Mutating a minibinder against a plant deaminase domain protein

The target is a CMP/dCMP-type deaminase domain-containing protein from Embryophyta.

Target sequence: MMSGENTIIDNENISSGPDPDHATVKFVASNDKDLKYLTQAVEEAYIGVECGDGGPFGAVIVRNNEIVVSCHNMVYKYKDPTAHAEIVAIREACKKLKEIKLSECEIYASCEPCPMCCGAIHLSRLKRLVYGAKAEAAVAIGFNSCIVNGVKGIELFNKSNLEIVKLDASIAEQVFHNTKEKLSL

Starting binder sequence: SNQIILPAVLRTLRRLKEAVEKGTVDRDDAKDLHYKLKKIFERVIKDPNVDQVDVARTRQAVAEVKQALQ

Folding the sequences together gives this model.
């Protein structure tokens, strides 16, 4: 139970641990705050779609258990195919902190980052990645850049010190079903 | 899925209020987000199937962020 407020989370099926689709990537256990920040990233995904900013993707960057930035996909708003939630979040966090390295920070992504975003995560020195939805779920509704020519970005981290948590929370994949009607705008 | 969107708007407004009060958010960014959330709220409440308790709570949260930004 992450909070006393109403949530969109079905916490009966919340789990974390190795993602069987990424056998060569080392995953770590979730902690008690991961669901809170992932939920906020999912809420950003909803907000971004509802206001017409971009696709159903959100990202939150945290330092020392405090939110630095909370962002969503801005591809439509900025007319920028690289303005994924993770990219926007990294740029805004660096600007706010006046740094080019985010080594004390963690990123929460509503969906498995694409190859471009994984490269950005690596370059920014983020120490921990938590994600919810599998890239395949996004591809299934038309977001093909999440997997490029059979390559998943998260495989970049198979020999990395980056801590990675796949948080198996149904709310992250539900965002695709719950926003598909709106995405036709 | 206005039933899902309305709680998300409410929780985002409450977090925004807290951030404004603590001075941990840029003022212009906070005003922009408040405006976006207000517009989403105004559209969502046209759906008669949304939880009316959440509507009342969200209306209050919109006003509270406005007051905090003054």
């Amino acid at each position: 139970m992450m909070s006393g407020e109403n949530t969109i989370i079905d916490n009966e099926n919340i789990s974390s641990g190795p993602d069987p689709d990424h056998a060569t990537v080392k995953f770590v256990a979730s902690n008690d705050k991961d669901l809170k920040y992932l939920t906020q990233a999912v809420e950003e995904a909803y907000i971004g779609v509802e206001c017409g900013d971009g696709g159903p993707f959100g990202a939150v960057i945290v330092r020392n258990n405090e939110i630095v930035v909370s962002c969503h996909n801005m591809v439509y708003k900025y007319k920028d195919p690289t303005a994924h939630a993770e990219i926007v979040a990294i740029r805004e966090a660096c600007k706010k902190l006046k740094e080019i390295k985010l080594s004390e920070c963690e990123i929460y992504a509503s969906c498995e980052p694409c190859p471009m975003c994984c490269g950005a995560i690596h370059l920014s020195r983020l120490k921990r990645l938590v994600y919810g939805a599998k890239a395949e779920a996004a591809v299934a509704i038309g977001f093909n850049s999440c997997i490029v020519n059979g390559v998943k970005g998260i495989e970049l981290f198979n020999k990395s010190n980056l801590e990675i948590v796949k948080l198996d929370a149904s709310i992250a994949e539900q965002v695709f079903h719950n926003t598909k009607e709106k995405l036709s705008l | 899925s206005n039933q899902i969107i309305l709680p998300a708007v409410l929780r985002t407004l409450r977090r925004l209020k807290e951030a404004v009060e603590k001075g941990t958010v840029d003022r212009d960014d906070a005003k922009d987000l408040h405006y976006k959330l207000k517009k989403i709220f105004e559209r969502v409440i046209k759906d008669p199937n949304v939880d009316q308790v959440d509507v009342a709570r969200t209306r209050q949260a919109v006003a509270e962020v406005k007051q905090a930004l003054q």

All structures here are computed, and each effect comes from comparing predicted interfaces rather than from measurement.

1. The first mutant is Arg11Met + Arg15Pro, in the binder's first helix. The predicted change in binding is a large decrease from the starting design. Both arginines originally form salt bridges with the target's Glu43, and Arg15 also rests against the target's Gln40. The mutant cannot be placed reliably on the target. Losing both charges and putting proline inside a helix could each be responsible, and the starting design is kept.

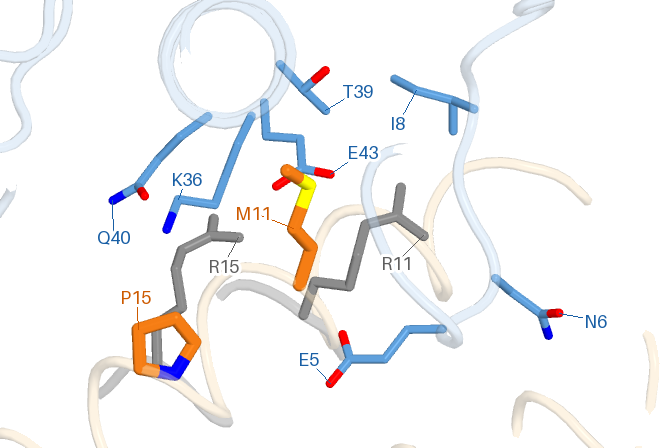
Arg11Met + Arg15Pro laid onto the earlier pose, with old side chains in gray, new ones in orange and target residues, including Gln40 and Glu43, in blue. In every panel, a dashed line is a polar contact in that particular model; the text counts only contacts that most of the models share.

2. In silico, the affinity of Arg15Phe + Lys36Tyr falls far below that of the starting design, which again stays. The binder's Arg15 pairs with the target's Glu43, and Lys36, in the binder's second helix, with the target's Asp53. Neutral aromatic rings cannot replace those salt bridges, a plausible reason why no dependable pose emerges.

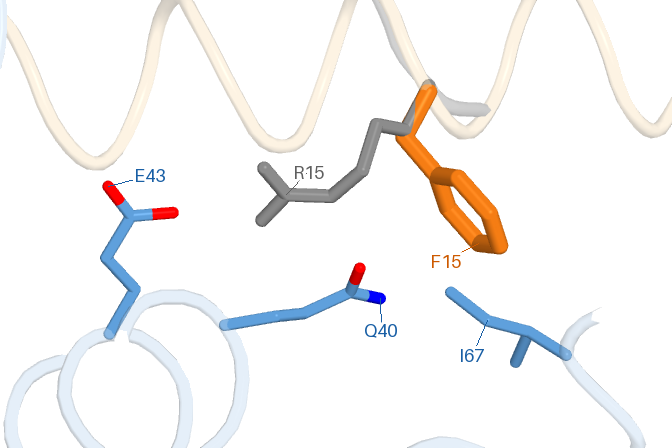
Arg15Phe laid onto the earlier pose, with the target's Gln40, Glu43 and Ile67.

3. Pro7Ile + Arg57His is predicted to be favorable for binding and becomes the best design so far. These positions, in the binder's first and third helices, make no lasting target contact before or after. Elsewhere, the binder's Ile4 and Ile5 lose touch with the target's Asn178 and Tyr46, respectively, so the contacts do not explain the gain. Removing a proline may steady the first helix, but neither mutation is tested alone.

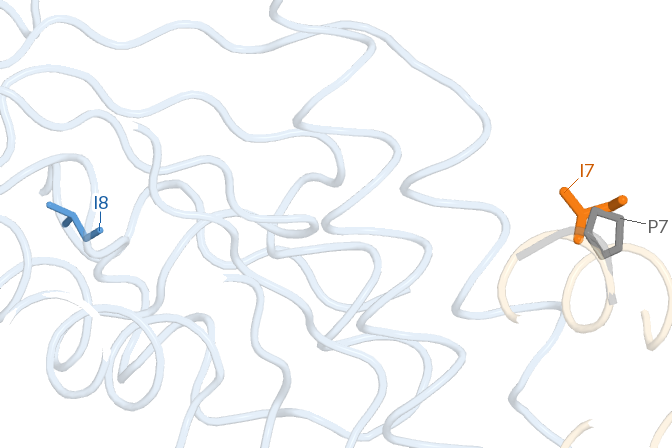
Pro7Ile, shown with the target's Ile8.

4. If Ile5Arg is tested, it is expected to come out behind the best design so far. Ile5, in the binder's first helix, lies against the target's Glu50. Arginine keeps that contact, adds a salt bridge to it, and hydrogen bonds to the backbone of the target's Asn178. These additions do not account for the decline, though burying and ordering a long charged side chain may cost more than they return. Ile5 stays.

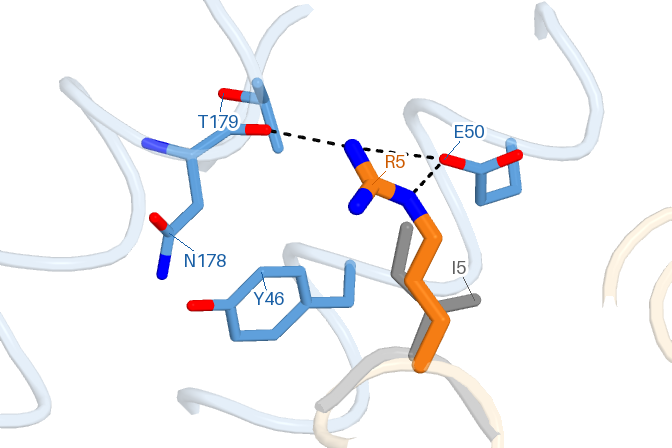
Ile5Arg among the target's Tyr46, Glu50, Asn178 and Thr179.

5. After Thr12Ile + Arg43Tyr, the computed affinity is far lower, and both mutations are dropped. Thr12, in the binder's first helix, only grazes the target's Ile47. Arg43, in the second, hydrogen bonds to the backbone of the target's Glu50, although it sits near the like charge of the target's Lys182. The mutant has no trustworthy pose to inspect. Losing the arginine may matter, but so may the change at position 12.

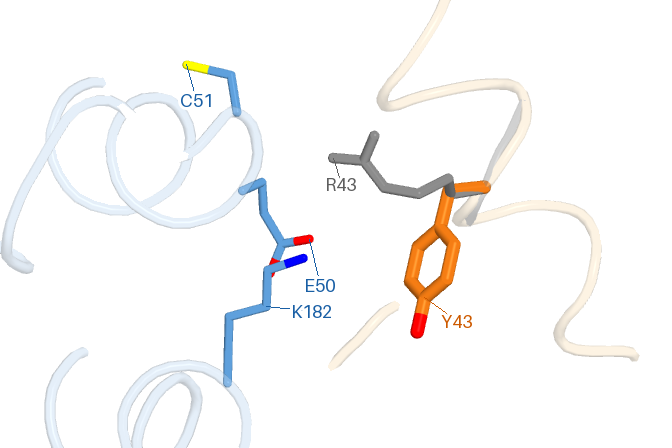
Arg43Tyr laid onto the earlier pose, with the target's Glu50, Cys51 and Lys182.

6. The Arg11Asn mutant is predicted to bind more strongly and is carried forward. The binder's Arg11 lies against the target's Glu43 and forms a salt bridge with it. Asparagine keeps the packing and makes a hydrogen bond instead. Because the binder's Arg15 can already supply a countercharge to Glu43, a shorter, neutral polar partner may be the better fit here.

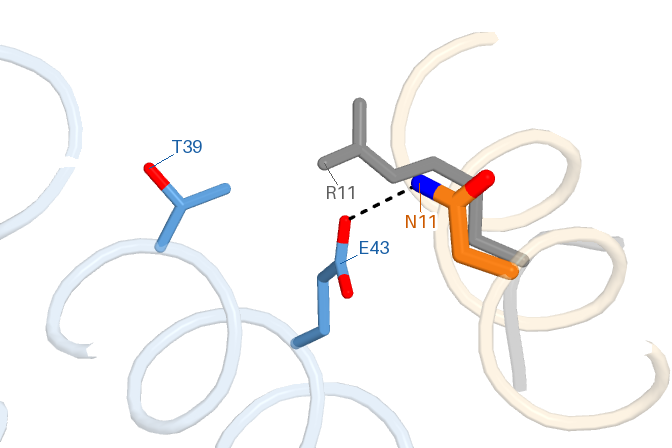
Arg11Asn beside the target's Thr39 and Glu43.

7. For Ala8Tyr, the modelled change in binding is a large decrease, so alanine stays. Ala8, in the binder's first helix, sits against the target's Glu43. Tyrosine reaches the target's Tyr46 as well, but the binder's loop residue Thr24 loses its backbone hydrogen bond to the target's Lys96. That distant loss suggests that the bulky ring shifts how the binder sits.

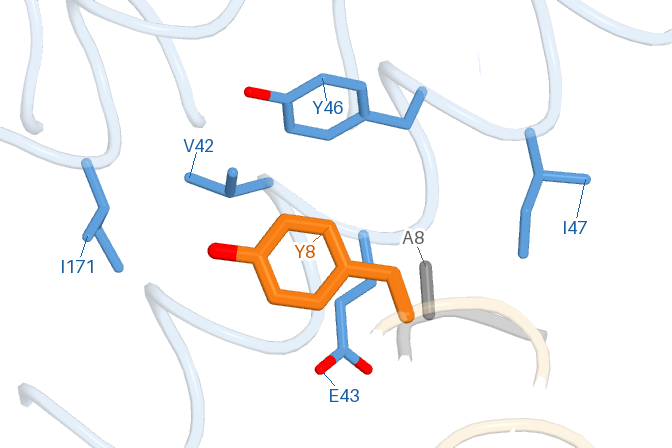
Ala8Tyr with nearby target residues, including Glu43, Tyr46 and Ile47.

8. In silico, the affinity of Ile7Met + Leu33Arg improves over the best design so far, and both mutations are kept. Neither old side chain has a persistent target contact. Met7 now brushes the target's Ile8 and Glu43, while Arg33, in the binder's second helix, forms a salt bridge with the target's Glu44. Engaging another acidic residue looks like the stronger explanation, although this mutant cannot separate the two effects.

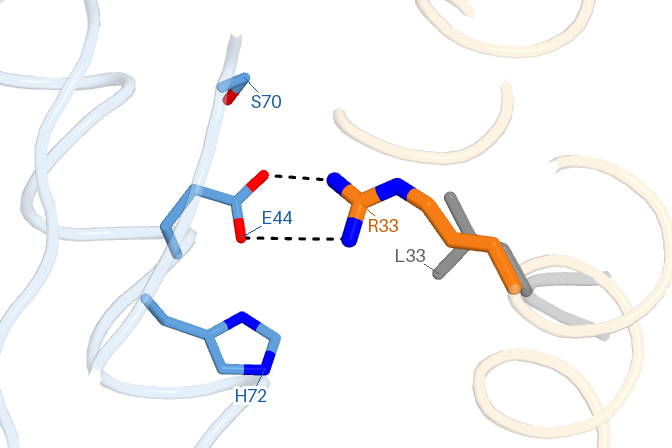
Leu33Arg with the target's Glu44, Ser70 and His72.

9. Leu37Trp is computed to be strongly unfavorable and is discarded. Leu37, in the binder's second helix, makes hydrophobic contact with the target's Ile47, as does tryptophan. The binder's Ala8 now touches Ile47 too, but its Arg33 loses the salt bridge to the target's Glu44. The larger ring probably disturbs a fit that leucine already satisfies.

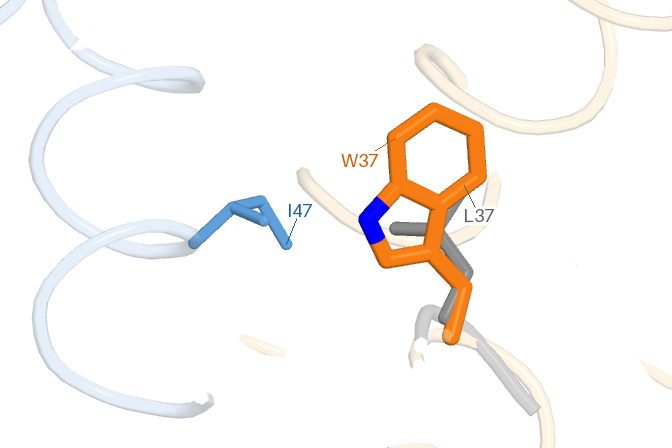
Leu37Trp next to the target's Ile47.

10. If Ala8Ile + Arg33Leu is tested, it is expected to finish far behind the best design so far. The binder's Ile8 extends alanine's contact with the target's Glu43 to Tyr46 and Ile47, while Leu33 gives up the salt bridge to the target's Glu44. The binder's Ile5 gains contact with Tyr46, but its Asn11 and Ile40 stop packing against Glu43 and Ile47, respectively. Crowding at position 8, as suspected with tyrosine, and the lost charge may both contribute. Neither mutation is kept.

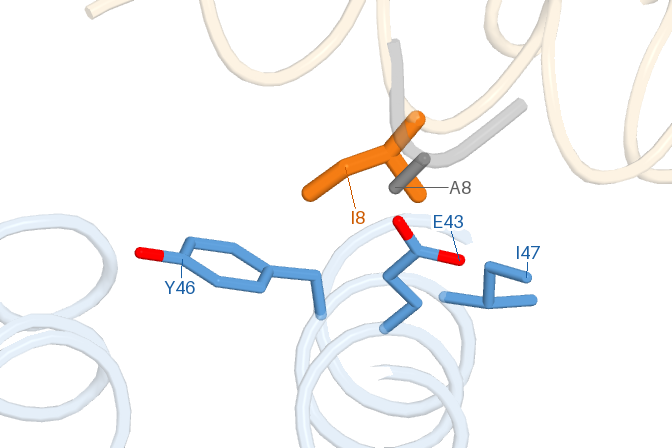
Ala8Ile with the target's Glu43, Tyr46 and Ile47.

11. After Thr24Gln + Ile40His, the predicted affinity is much lower, and the pair is set aside. The binder's Thr24 makes a backbone hydrogen bond to the target's Lys96, and Ile40, in the binder's second helix, nestles against the target's Ile47 and Glu50. The mutant's placement is too uncertain to assign contacts. A polar histidine may suit Ile47 poorly, but the loop mutation cannot be ruled out.

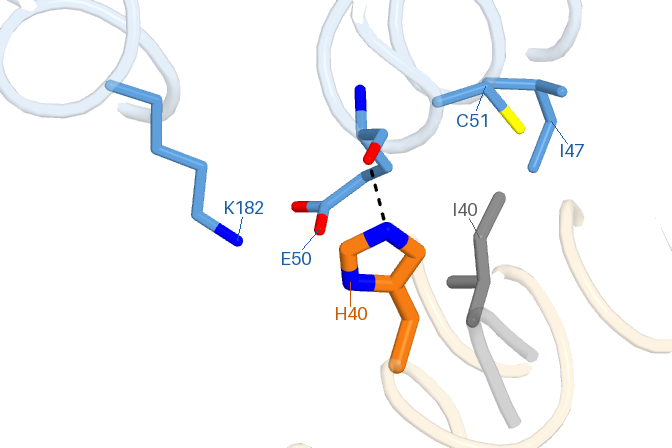
Ile40His with the target's Ile47, Glu50, Cys51 and Lys182.

12. The Ile4Pro + Ile5Val mutant is predicted to bind more tightly and becomes the best design so far. Both smaller residues keep their target partners, Tyr46 for position 4 and Glu50 for position 5. The binder's Asn2 gains a hydrogen bond to the target's Lys182, while its Lys36 loses the salt bridge to the target's Asp53. Proline is generally well tolerated in a helix's first turn, and together the mutations may let this end settle more comfortably.

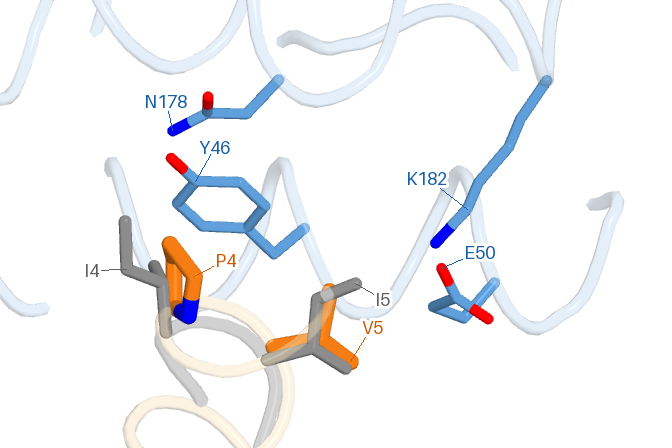
Ile4Pro + Ile5Val with the target's Tyr46, Glu50, Asn178 and Lys182.

13. For Pro4Ile + Arg33Leu, the computed change in binding is a decrease. Binder position 4 still touches the target's Tyr46, but position 33 no longer pairs with the target's Glu44. The binder's Lys36 regains its bridge to the target's Asp53, and its Asn2 loses the bond to the target's Lys182. Either reversal could explain the decline, and Pro4 and Arg33 both stay.

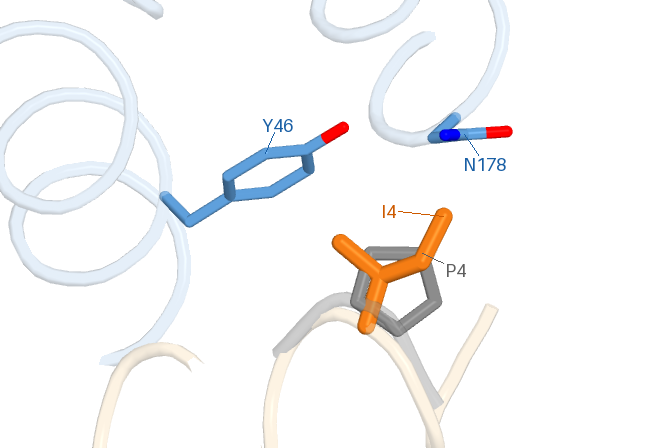
Pro4Ile beside the target's Tyr46 and Asn178.

14. In silico, the affinity of Pro4Ala + Ala30Gly declines relative to the best design so far, which is retained. Alanine at binder position 4 meets the target's Tyr46 as proline does, and position 30 has no stable target contact either way, so the contacts offer no explanation. Flexibility might: glycine tends to loosen a helix, here the binder's second, and alanine lacks proline's rigidity.

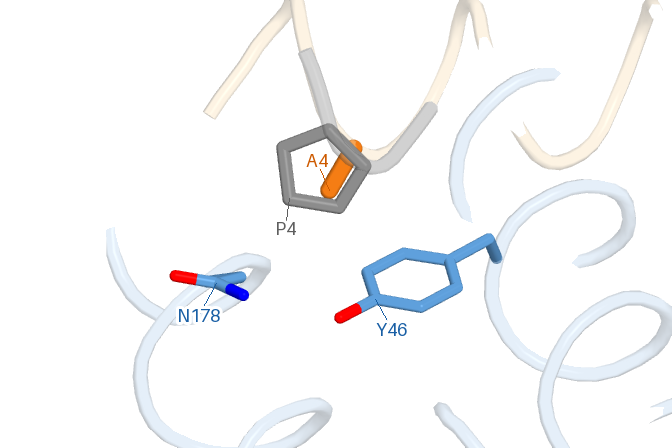
Pro4Ala beside the target's Tyr46 and Asn178.

15. Val9Trp + Arg43Tyr is predicted to be highly unfavorable and is not adopted. Val9, in the binder's first helix, has no regular target partner, whereas tryptophan lies across the target's Thr39, Val42, Glu43 and Tyr46. Binder position 43 trades its salt bridge and backbone hydrogen bond with the target's Glu50 for a tyrosine hydrogen bond to that residue and contact with Tyr46. The binder also adopts a different pose, so the new contacts seem to come at the expense of a better arrangement.

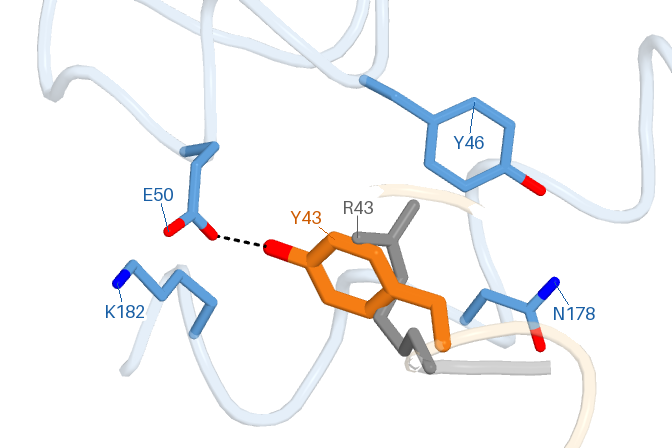
Arg43Tyr with the old binder laid onto the new pose, showing the target's Tyr46, Glu50, Asn178 and Lys182.

The best design overall is mutant 12, which carries Ile4Pro + Ile5Val + Pro7Met + Arg11Asn + Leu33Arg + Arg57His relative to the start. Its interface is modelled with confidence, and its predicted binding is far better than that of the starting design.

Final sequence: SNQPVLMAVLNTLRRLKEAVEKGTVDRDDAKDRHYKLKKIFERVIKDPNVDQVDVAHTRQAVAEVKQALQ

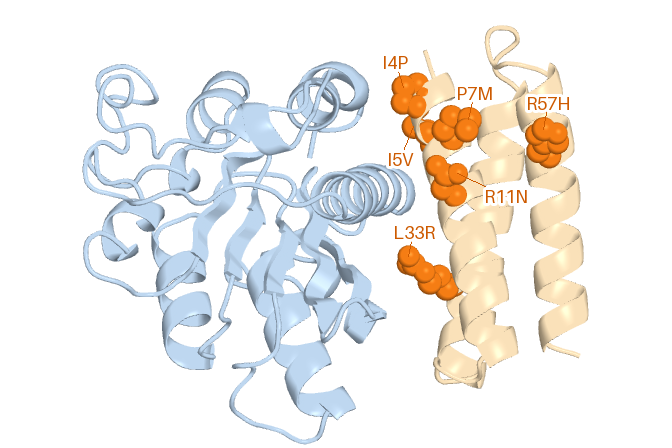
The whole final complex, with the target in pale blue, the binder in pale orange and side chains that differ from the start as orange spheres.

The predictions favor a binder whose first two helices cover the target's Tyr46 and Ile47 with modest nonpolar side chains and meet the surrounding glutamates with polar ones. On the binder, that means compact Pro4 and Val5 against the target's Tyr46 and Glu50, a small Ala8 against Glu43 and Tyr46, and aliphatic Leu37 and Ile40 against Ile47. Binder arginines at 15, 33 and 43 pair with the target's Glu43, Glu44 and Glu50, respectively. A neutral hydrogen bond from the binder's Asn11 to Glu43 is preferred to a second salt bridge, and its Asn2 reaches the target's Lys182.

The predictions disfavor bulky rings at binder positions 8 and 37 and arginine at 5. With less certainty, since these mutations come in pairs, they also disfavor removing the three interface arginines, placing histidine at 40, and introducing proline or glycine within a helix beyond its start. Additional contacts alone do not make a better design here, as several mutants gain them and still have weaker predicted binding.